# Mutating a helical minibinder against a Rhodobacterales HEPN domain protein

The surface this binder covers is a largely hydrophobic patch of helices and loops, bordered by acidic side chains and histidines, on a HEPN domain-containing protein from Rhodobacterales. Structures and outcomes here are all model predictions, so experiments might tell a different story.

Target sequence: MFDIPMGSTALHHFVARHSKALQNAALLLGGLPWFRRVQATIERLQYGASIGCVRSSDFQALHELLTLHHVHDAQRPEAAYFARLDPAAPYVEDICLLADELQEAINATEFSIRNSGTGRRGEAKDG

Starting binder, 82 residues: MKKFIKGMSKEEKEEYRKELEEVRKELAEIEEIFKKMRESEISAPERRKFEFLKNLLEFYIQKGSSKEIKEKVLEALKELVQ

The predicted pose of the binder on its target:
């Protein structure tokens, strides 16, 4: 049994509320490659019953997409899709709200994981 | 763009001056937006949207995108700091 709570993390609830919106945002911002990557990320969270680990790095990478964090790195494939964005479109606000809610969910899940370890080694909790 | 004031036709000189004035207006608008942002108490959601649009503007400048799309981003930024 893993120490991490399964099926009850803030990321599980966030994904349950927003999976379609996340996939739509990923398609808009990064095309089919990001769409497939987000689908796989959601599936690992929802159907990885043999492991209780939440891979927060997958969700941190998604947050970086949603905030255009790597906009200056022309080698990233998502750069090709930013040219099509309409800065006045309603989806800009929707993406920003998704990004904020995702950050909150990541933070809450990481806090929950640290606390579930009970401090036995202290490695994850002091980080 | 080189400064070719000598040797230009009257039409070319007038077009050059209009382009310079447009650039000056755009720079003044950008500076005013950033001044308002620095002076404003903007909520966290508005700050997120501002940073998203700022990143998008920087991308369009880096790519050499059309004036039209850069103006769209500038207008969206102006709405945030009004």
């Amino acid at each position: 049994m893993f120490d991490i709570p399964m099926g009850s993390t803030a990321l599980h609830h966030f994904v349950a509320r927003h999976s379609k919106a996340l996939q739509n945002a990923a398609l808009l911002l990064g095309g089919l490659p990001w769409f497939r990557r987000v689908q796989a990320t959601i599936e690992r969270l929802q159907y990885g019953a043999s492991i209780g680990c939440v891979r927060s790095s997958d969700f941190q990478a998604l947050h970086e997409l949603l905030t255009l964090h790597h906009v200056h790195d022309a080698q990233r494939p998502e750069a090709a899709y930013f040219a099509r964005l309409d800065p006045a479109a309603p989806y800009v606000e929707d993406i920003c709200l998704l990004a904020d809610e995702l950050q909150e969910a990541i933070n809450a899940t990481e806090f929950s994981i640290r606390n579930s370890g009970t401090g036995r080694r202290g490695e994850a909790k002091d980080g | 763009m080189k400064k070719f004031i000598k040797g230009m036709s009257k039409e070319e000189k007038e077009e050059y001056r209009k382009e310079l004035e447009e650039v000056r207006k755009e720079l003044a608008e950008i500076e005013e937006i950033f001044k308002k942002m620095r002076e404003s108490e903007i909520s966290a959601p508005e700050r997120r949207k501002f940073e998203f649009l700022k990143n998008l503007l920087e991308f369009y400048i880096q790519k050499g995108s059309s004036k039209e799309i850069k103006e769209k981003v500038l207008e969206a930024l102006k709405e945030l700091v009004q």

Helix 2 of the binder lies across the patch, reaching from the target's C96 and D100, over L68 and V92, to H72 and F82. Helix 3 meets the target loop containing D86 and P87. Each mutant is built from and compared with the reference, meaning the best design up to that point.

## K18→R and V73→A

With K18→R and V73→A together, predicted affinity is higher. Position 18, in helix 1, makes no lasting target contact as either lysine or arginine. Position 73, in helix 3, rests against the target's P87 both before and after losing two methyl groups, while the binder's Y60 shifts its packing from the target's A83 to P87. A smaller side chain may let the proline settle more closely, but neither mutation is tested alone. This mutant becomes the reference.

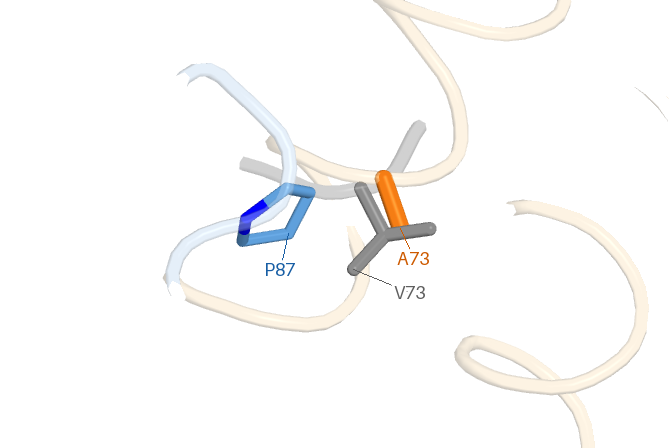
V73→A beside the target's P87, with the old side chain in gray, the new one in orange and target residues in blue. Dashes in these pictures mark polar contacts in a single prediction; the discussion ignores those that don't recur across predictions.

## I69→F

The calculation disfavors I69→F. The isoleucine in helix 3 sits against the target's P87, whereas phenylalanine only grazes A83, R84, L85 and P87. Both side chains are hydrophobic, so shape is the likely issue: a long, rigid ring seems unable to reproduce the compact fit. The reference keeps I69.

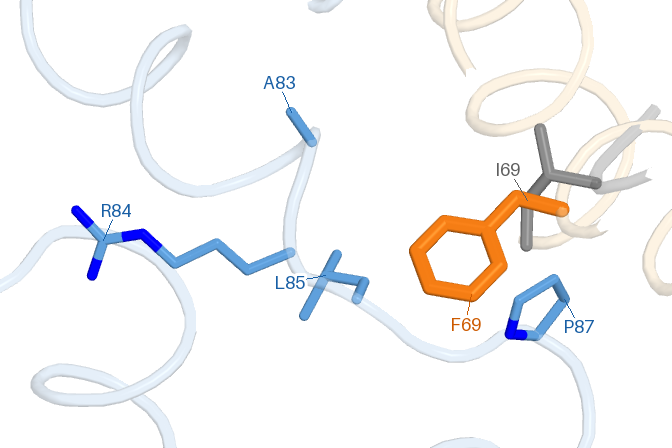
I69→F with target residues A83, R84, L85 and P87.

## F52→I

F52→I is predicted to be severely damaging. In the reference, this helix 2 ring lies among the target's L66, T67, L68, V92 and C96. With isoleucine, the model cannot place the binder reliably, so there are no new contacts to interpret. Presumably a shorter, branched side chain cannot cover the same area. F52 stays.

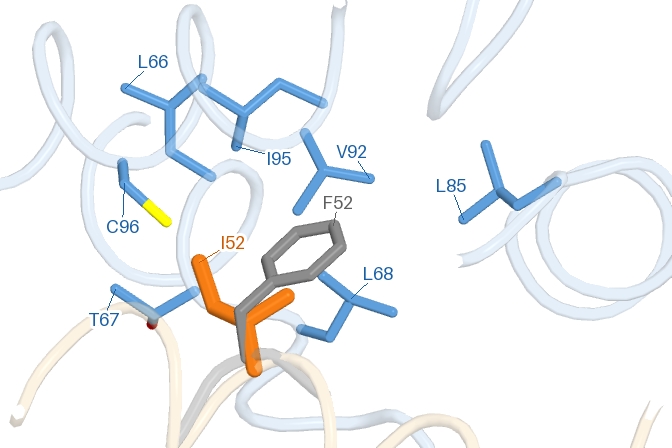
F52→I with target residues L66, T67, L68, L85, V92, I95 and C96.

## Y60→I

Predicted affinity is much lower with Y60→I. The tyrosine, in helix 2, hydrogen bonds to the backbone of the target's L85 and lies against P87. Isoleucine has neither the hydroxyl nor the broad ring, which may be why no dependable binding arrangement emerges. The mutation is discarded.

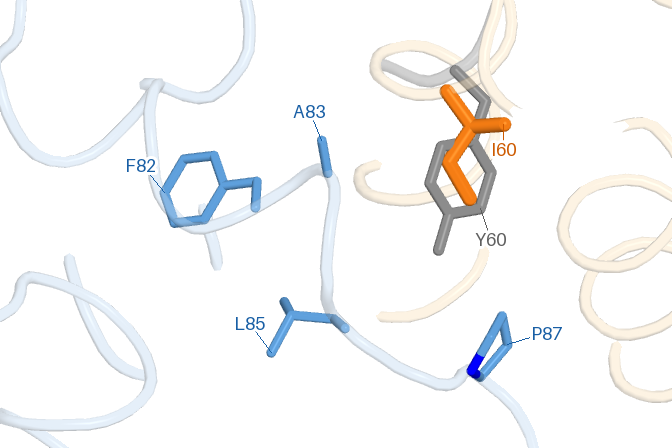
Y60→I with target residues F82, A83, L85 and P87.

## F52→K

F52→K makes the modelled interface deteriorate sharply, and the binder's placement is again uncertain. Lysine brings a flexible chain and a charge to the spot where the ring meets the target's L68, V92 and C96. Burying that charge would be costly, but uncharged isoleucine also fares badly, so the shared explanation is probably loss of the ring's bulk and shape. The reference is unchanged.

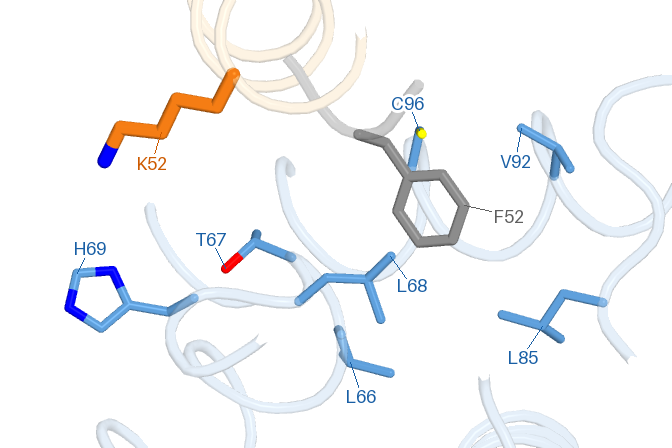
F52→K, laid onto the reference's pose, with target residues L66, T67, L68, H69, L85, V92 and C96.

## K49→G

The modelled interaction gets much weaker with K49→G. This helix 2 lysine leans on the target's V92, while glycine makes only a glancing contact with C96. Elsewhere, the binder's F52 picks up the target's I95, and the binder's F59 loses the target's A79. Glycine removes a packing surface and tends to destabilize helices, and either effect could contribute. K49 is retained.

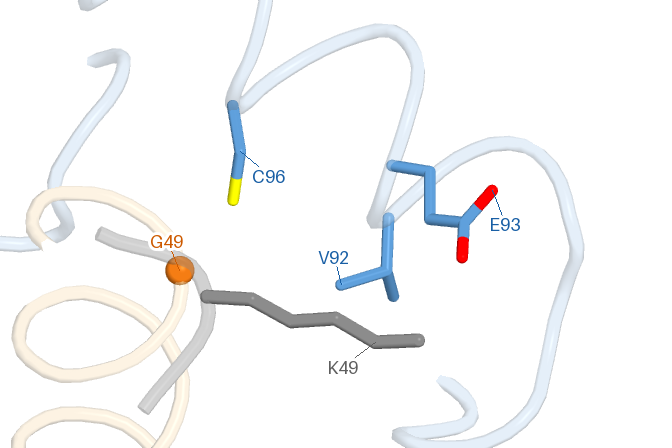
K49→G with target residues V92, E93 and C96.

## L56→F

L56→F is predicted to be tolerated, with essentially no change. Leucine, in helix 2, contacts the target's L68, L85 and P87; phenylalanine keeps L85 and P87 but exchanges L68 for F82.

The neighbors adjust too. The binder's P45 reaches the target's L97, its K49 trades packing on V92 for a salt bridge to E93, and its F52 gains I95 while losing L66 and T67. The site apparently accommodates a larger hydrophobe, with gains and losses roughly cancelling. The reference keeps leucine.

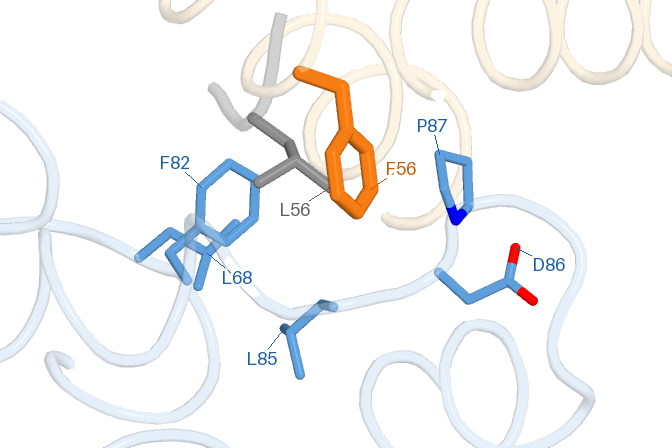
L56→F with target residues L68, F82, L85, D86 and P87.

## L20→A, M37→I, E58→Q and S65→P

The combination of L20→A, M37→I, E58→Q and S65→P is strongly disfavored by the calculation, which finds no trustworthy docking. Of the original residues, only E58 in helix 2 steadily engages the target, packing against and hydrogen bonding to H72. L20 is in helix 1, and M37 and S65 are in loops. Removing the glutamate's charge could matter, but so could trimming a leucine or stiffening a loop with proline. The causes cannot be separated, and all four mutations are dropped.

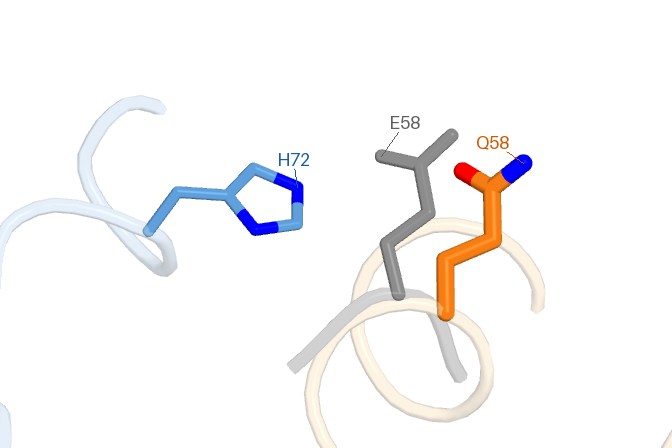
E58→Q beside the target's H72.

## A76→K

A76→K improves the modelled interface. Alanine at this helix 3 position only brushes the target's P87, whereas lysine is long enough to lie against A88. The binder's K49 also gains a salt bridge to the target's E93 and its F52 gains I95, although its L53 loses V92. Lysine plausibly extends the covered surface with its hydrocarbon chain while suiting a generally acidic neighborhood. This is the new reference.

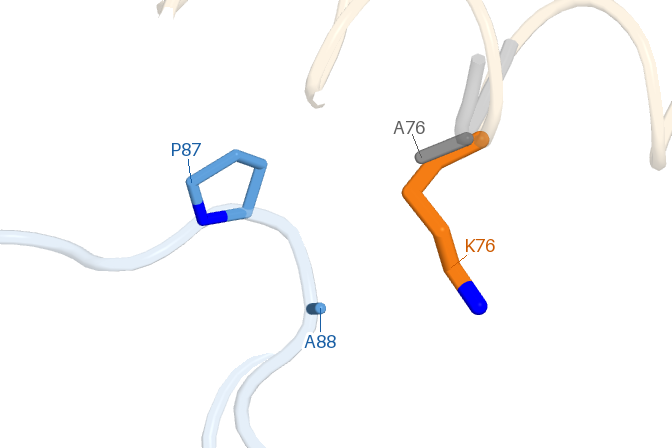
A76→K with target residues P87 and A88.

## Y60→I with K76 present

On the updated reference, Y60→I gives far lower predicted affinity. The tyrosine it replaces still bonds to the backbone of the target's L85 and covers P87, and without it the model settles on no convincing complex. The added contact from the binder's K76 does not appear to compensate, so Y60 remains.

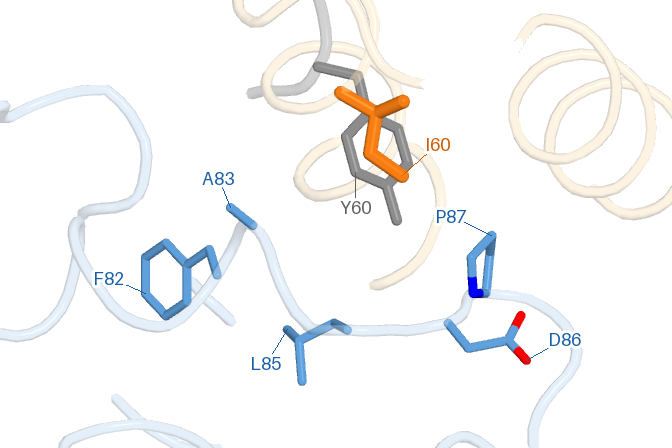
Y60→I with target residues F82, A83, L85, D86 and P87.

## N55→K

N55→K is predicted to be advantageous. Asparagine, in helix 2, hydrogen bonds to the backbone of the target's T67 and L68 and packs against L68 and V71. Lysine keeps the T67 bond and that packing but gives up the L68 bond. Meanwhile the binder's R48 adds packing against the target's D100, its L53 regains V92, and its F52 loses L66.

The contacts offer no clear reason for the gain. Lysine's greater helix propensity or its positive charge near an acidic target may help. The mutation is carried forward.

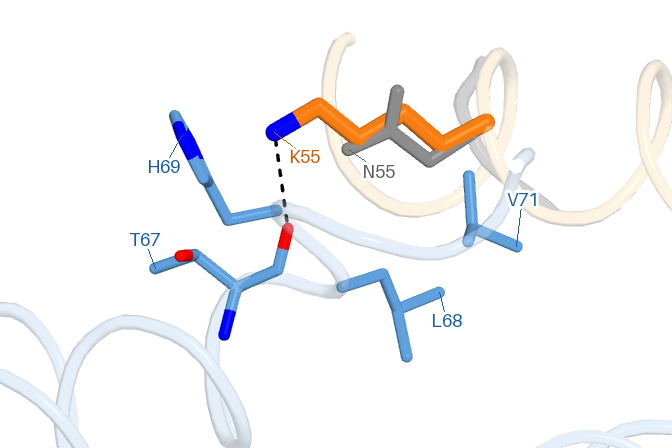
N55→K with target residues T67, L68, H69 and V71.

## K35→E, E39→K, E58→Q and Q62→A

Together, K35→E, E39→K, E58→Q and Q62→A weaken the modelled interaction. The charge reversals, at position 35 in helix 1 and position 39 in a loop, involve no persistent target contacts. In helix 2, Q58 still lies against the target's H72 but lacks the glutamate's hydrogen bond, and A62 loses the glutamine's faint contact with that histidine. A looser hold on H72 is a reasonable guess, though E58→Q is never tested alone. None of these mutations is kept.

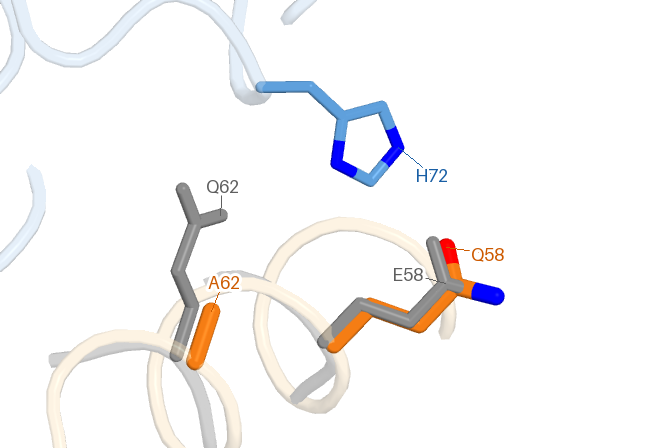
E58→Q and Q62→A beside the target's H72.

## I69→E

The modelled interface deteriorates badly with I69→E. Isoleucine's packing on the target's P87 gives way to a marginal contact with A83, and the binder's L56 loses the target's L68. As with phenylalanine, the snug fit against the proline disappears. Adding negative charge near the target's D86 may explain why glutamate does even worse. Isoleucine stays.

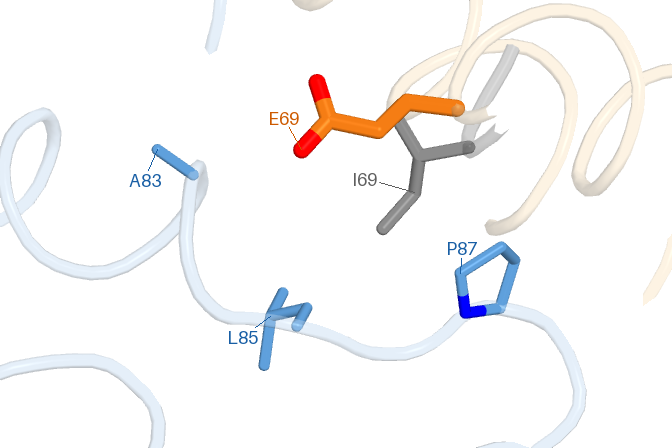
I69→E with target residues A83, L85 and P87.

## M1→E, K2→P, K3→A and P45→H

The calculation favors M1→E, K2→P, K3→A and P45→H as a set. The N-terminal positions make no sustained target contact before or after. At position 45, near the start of helix 2, the proline has none in the reference either, but histidine packs against the target's C96 and L97. That extension of the interface is the most visible explanation, although a contribution from the N-terminus cannot be excluded. All four mutations enter the reference.

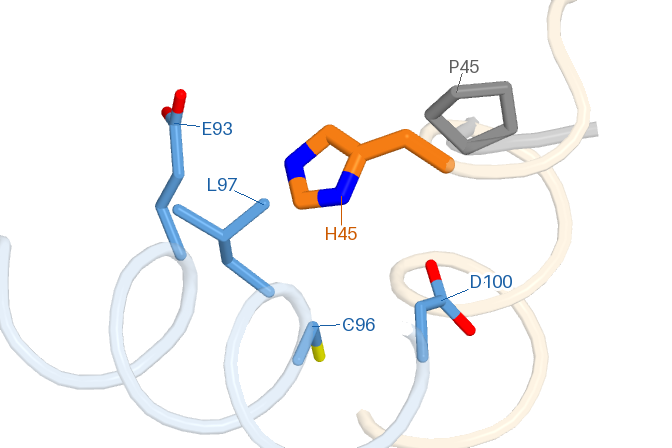
P45→H with target residues E93, C96, L97 and D100.

## E26→I

E26→I lowers predicted affinity substantially. The glutamate in helix 1 has no regular target contact, but isoleucine packs against the target's P87. The binder's K25 and E29 now reach the target's P87 and A88, respectively, and its Y60 gains a hydrogen bond to the backbone of A83.

In exchange, helix 2 loses established contacts: L53 with the target's V92, K55 with the T67 backbone, and L56 with P87. The new hydrophobe seems to draw helix 1 toward the target at the expense of a better arrangement. E26 is kept.

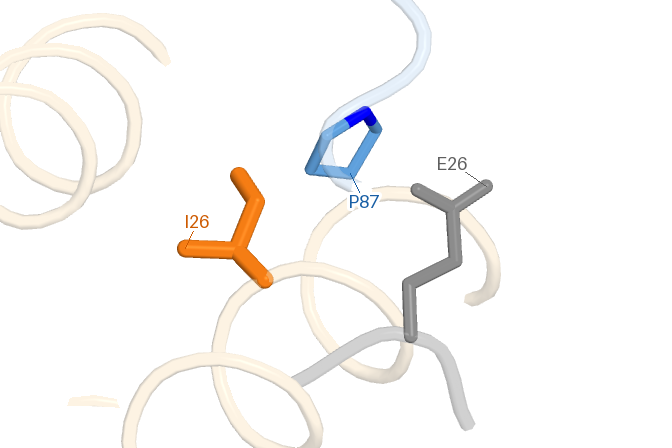
E26→I beside the target's P87, with the old binder laid onto the new pose.

## F52→Y, L56→N, Y60→W and K76→R

Combining F52→Y, L56→N, Y60→W and K76→R is predicted to be highly damaging, and leaves the binding geometry unresolved. F52→Y adds a hydroxyl to a ring lying among the target's L68, V92, I95 and C96. L56→N puts a polar amide where leucine meets L68, L85 and P87. Y60→W removes the hydroxyl available to the L85 backbone, and K76→R enlarges the charged group beside A88. Several of these could hurt, so no single one can be blamed. The reference stands.

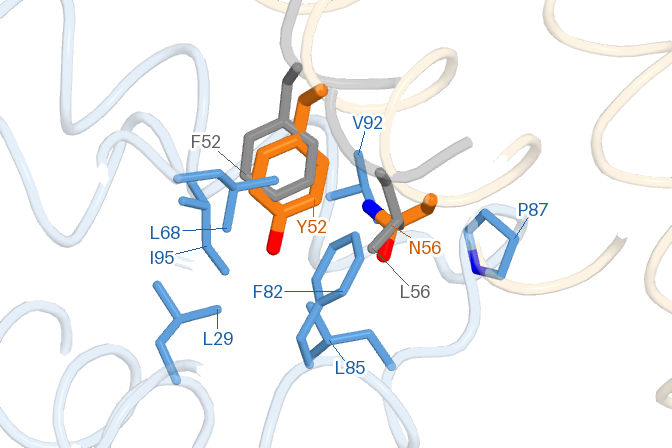
F52→Y and L56→N with target residues L29, L68, F82, L85, P87, V92 and I95.

## Y60→I with H45 and K55 present

In this background, Y60→I makes the modelled interaction weaker. The drop is smaller than before, and the complex can now be inspected. Isoleucine loses the bond to the target's L85 backbone and only skims P87. The binder's L56 also loses the target's L68, and its K72 stops packing on P87. Contacts acquired elsewhere may cushion the loss, but tyrosine is preferred in every background tested and is retained.

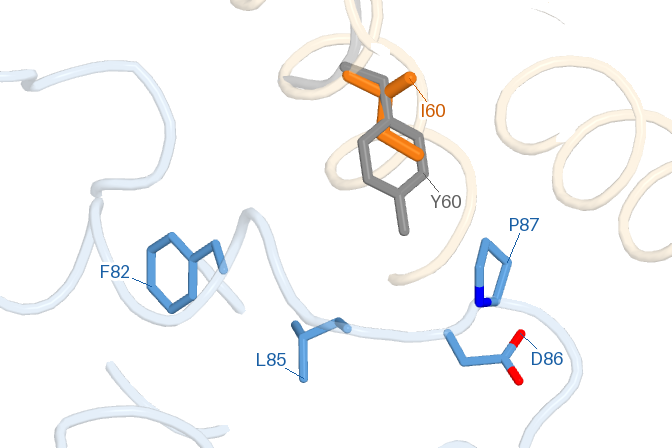
Y60→I with target residues F82, L85, D86 and P87.

## F59→K

Predicted affinity is about the same with F59→K. The helix 2 phenylalanine contacts the target's V71, A79, F82 and A83. Lysine loses A79, keeps the others and adds a hydrogen bond to the V71 backbone, while the binder's Y60 and K63 both gain packing on the target's A83. Unlike position 52, this site seems open enough for lysine's chain to stand in for a ring. With no clear advantage, F59 stays.

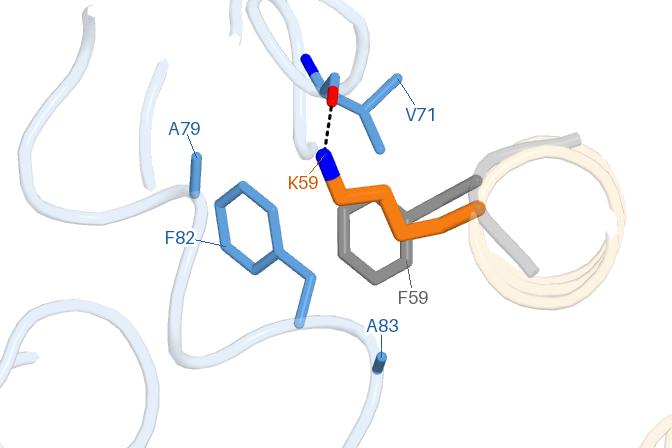
F59→K with target residues V71, A79, F82 and A83.

## The resulting design

The best design overall carries M1→E, K2→P, K3→A, K18→R, P45→H, N55→K, V73→A and A76→K. The calculation strongly favors it over the starting binder and models its interface with confidence.

Final sequence: EPAFIKGMSKEEKEEYRRELEEVRKELAEIEEIFKKMRESEISAHERRKFEFLKKLLEFYIQKGSSKEIKEKALEKLKELVQ

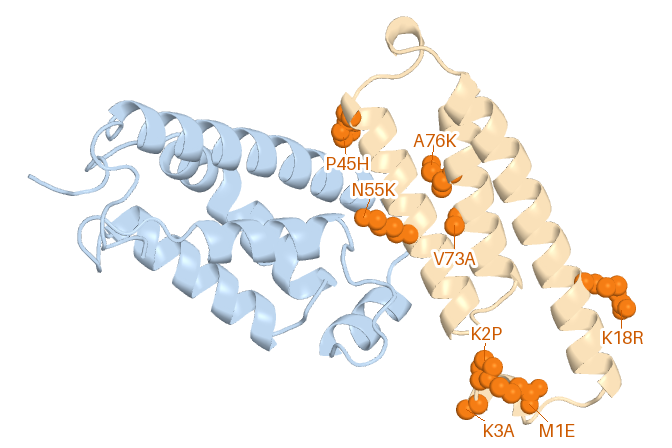
The final complex, with the target in pale blue, the binder in pale orange and side chains that differ from the start as orange spheres.

## What this target wants from a binder

The predictions favor a helix anchored by phenylalanine at binder position 52, against the target's L68, V92, I95 and C96, and tyrosine at 60, against the L85 backbone and P87. Between them, position 56 accepts leucine or phenylalanine, while 59 accepts phenylalanine or lysine. The target's P87 is best served by isoleucine at binder position 69, with alanine at 73 adopted as part of a pair.

Around this core, the models favor long, positively charged binder side chains: K49 by the target's E93, K55 by the T67 backbone and K76 by A88. The binder's R48 and K72 form salt bridges to the target's D100 and D86, though neither is mutated here. Binder H45, near the target's C96 and L97, and E58, at its H72, look useful, but the evidence comes only from combined mutations.

The calculations argue against isoleucine or lysine at binder position 52, isoleucine at 60, glycine at 49, and phenylalanine or glutamate at 69. They also disfavor isoleucine at 26, where new contacts from helix 1 come at the cost of those made by helix 2.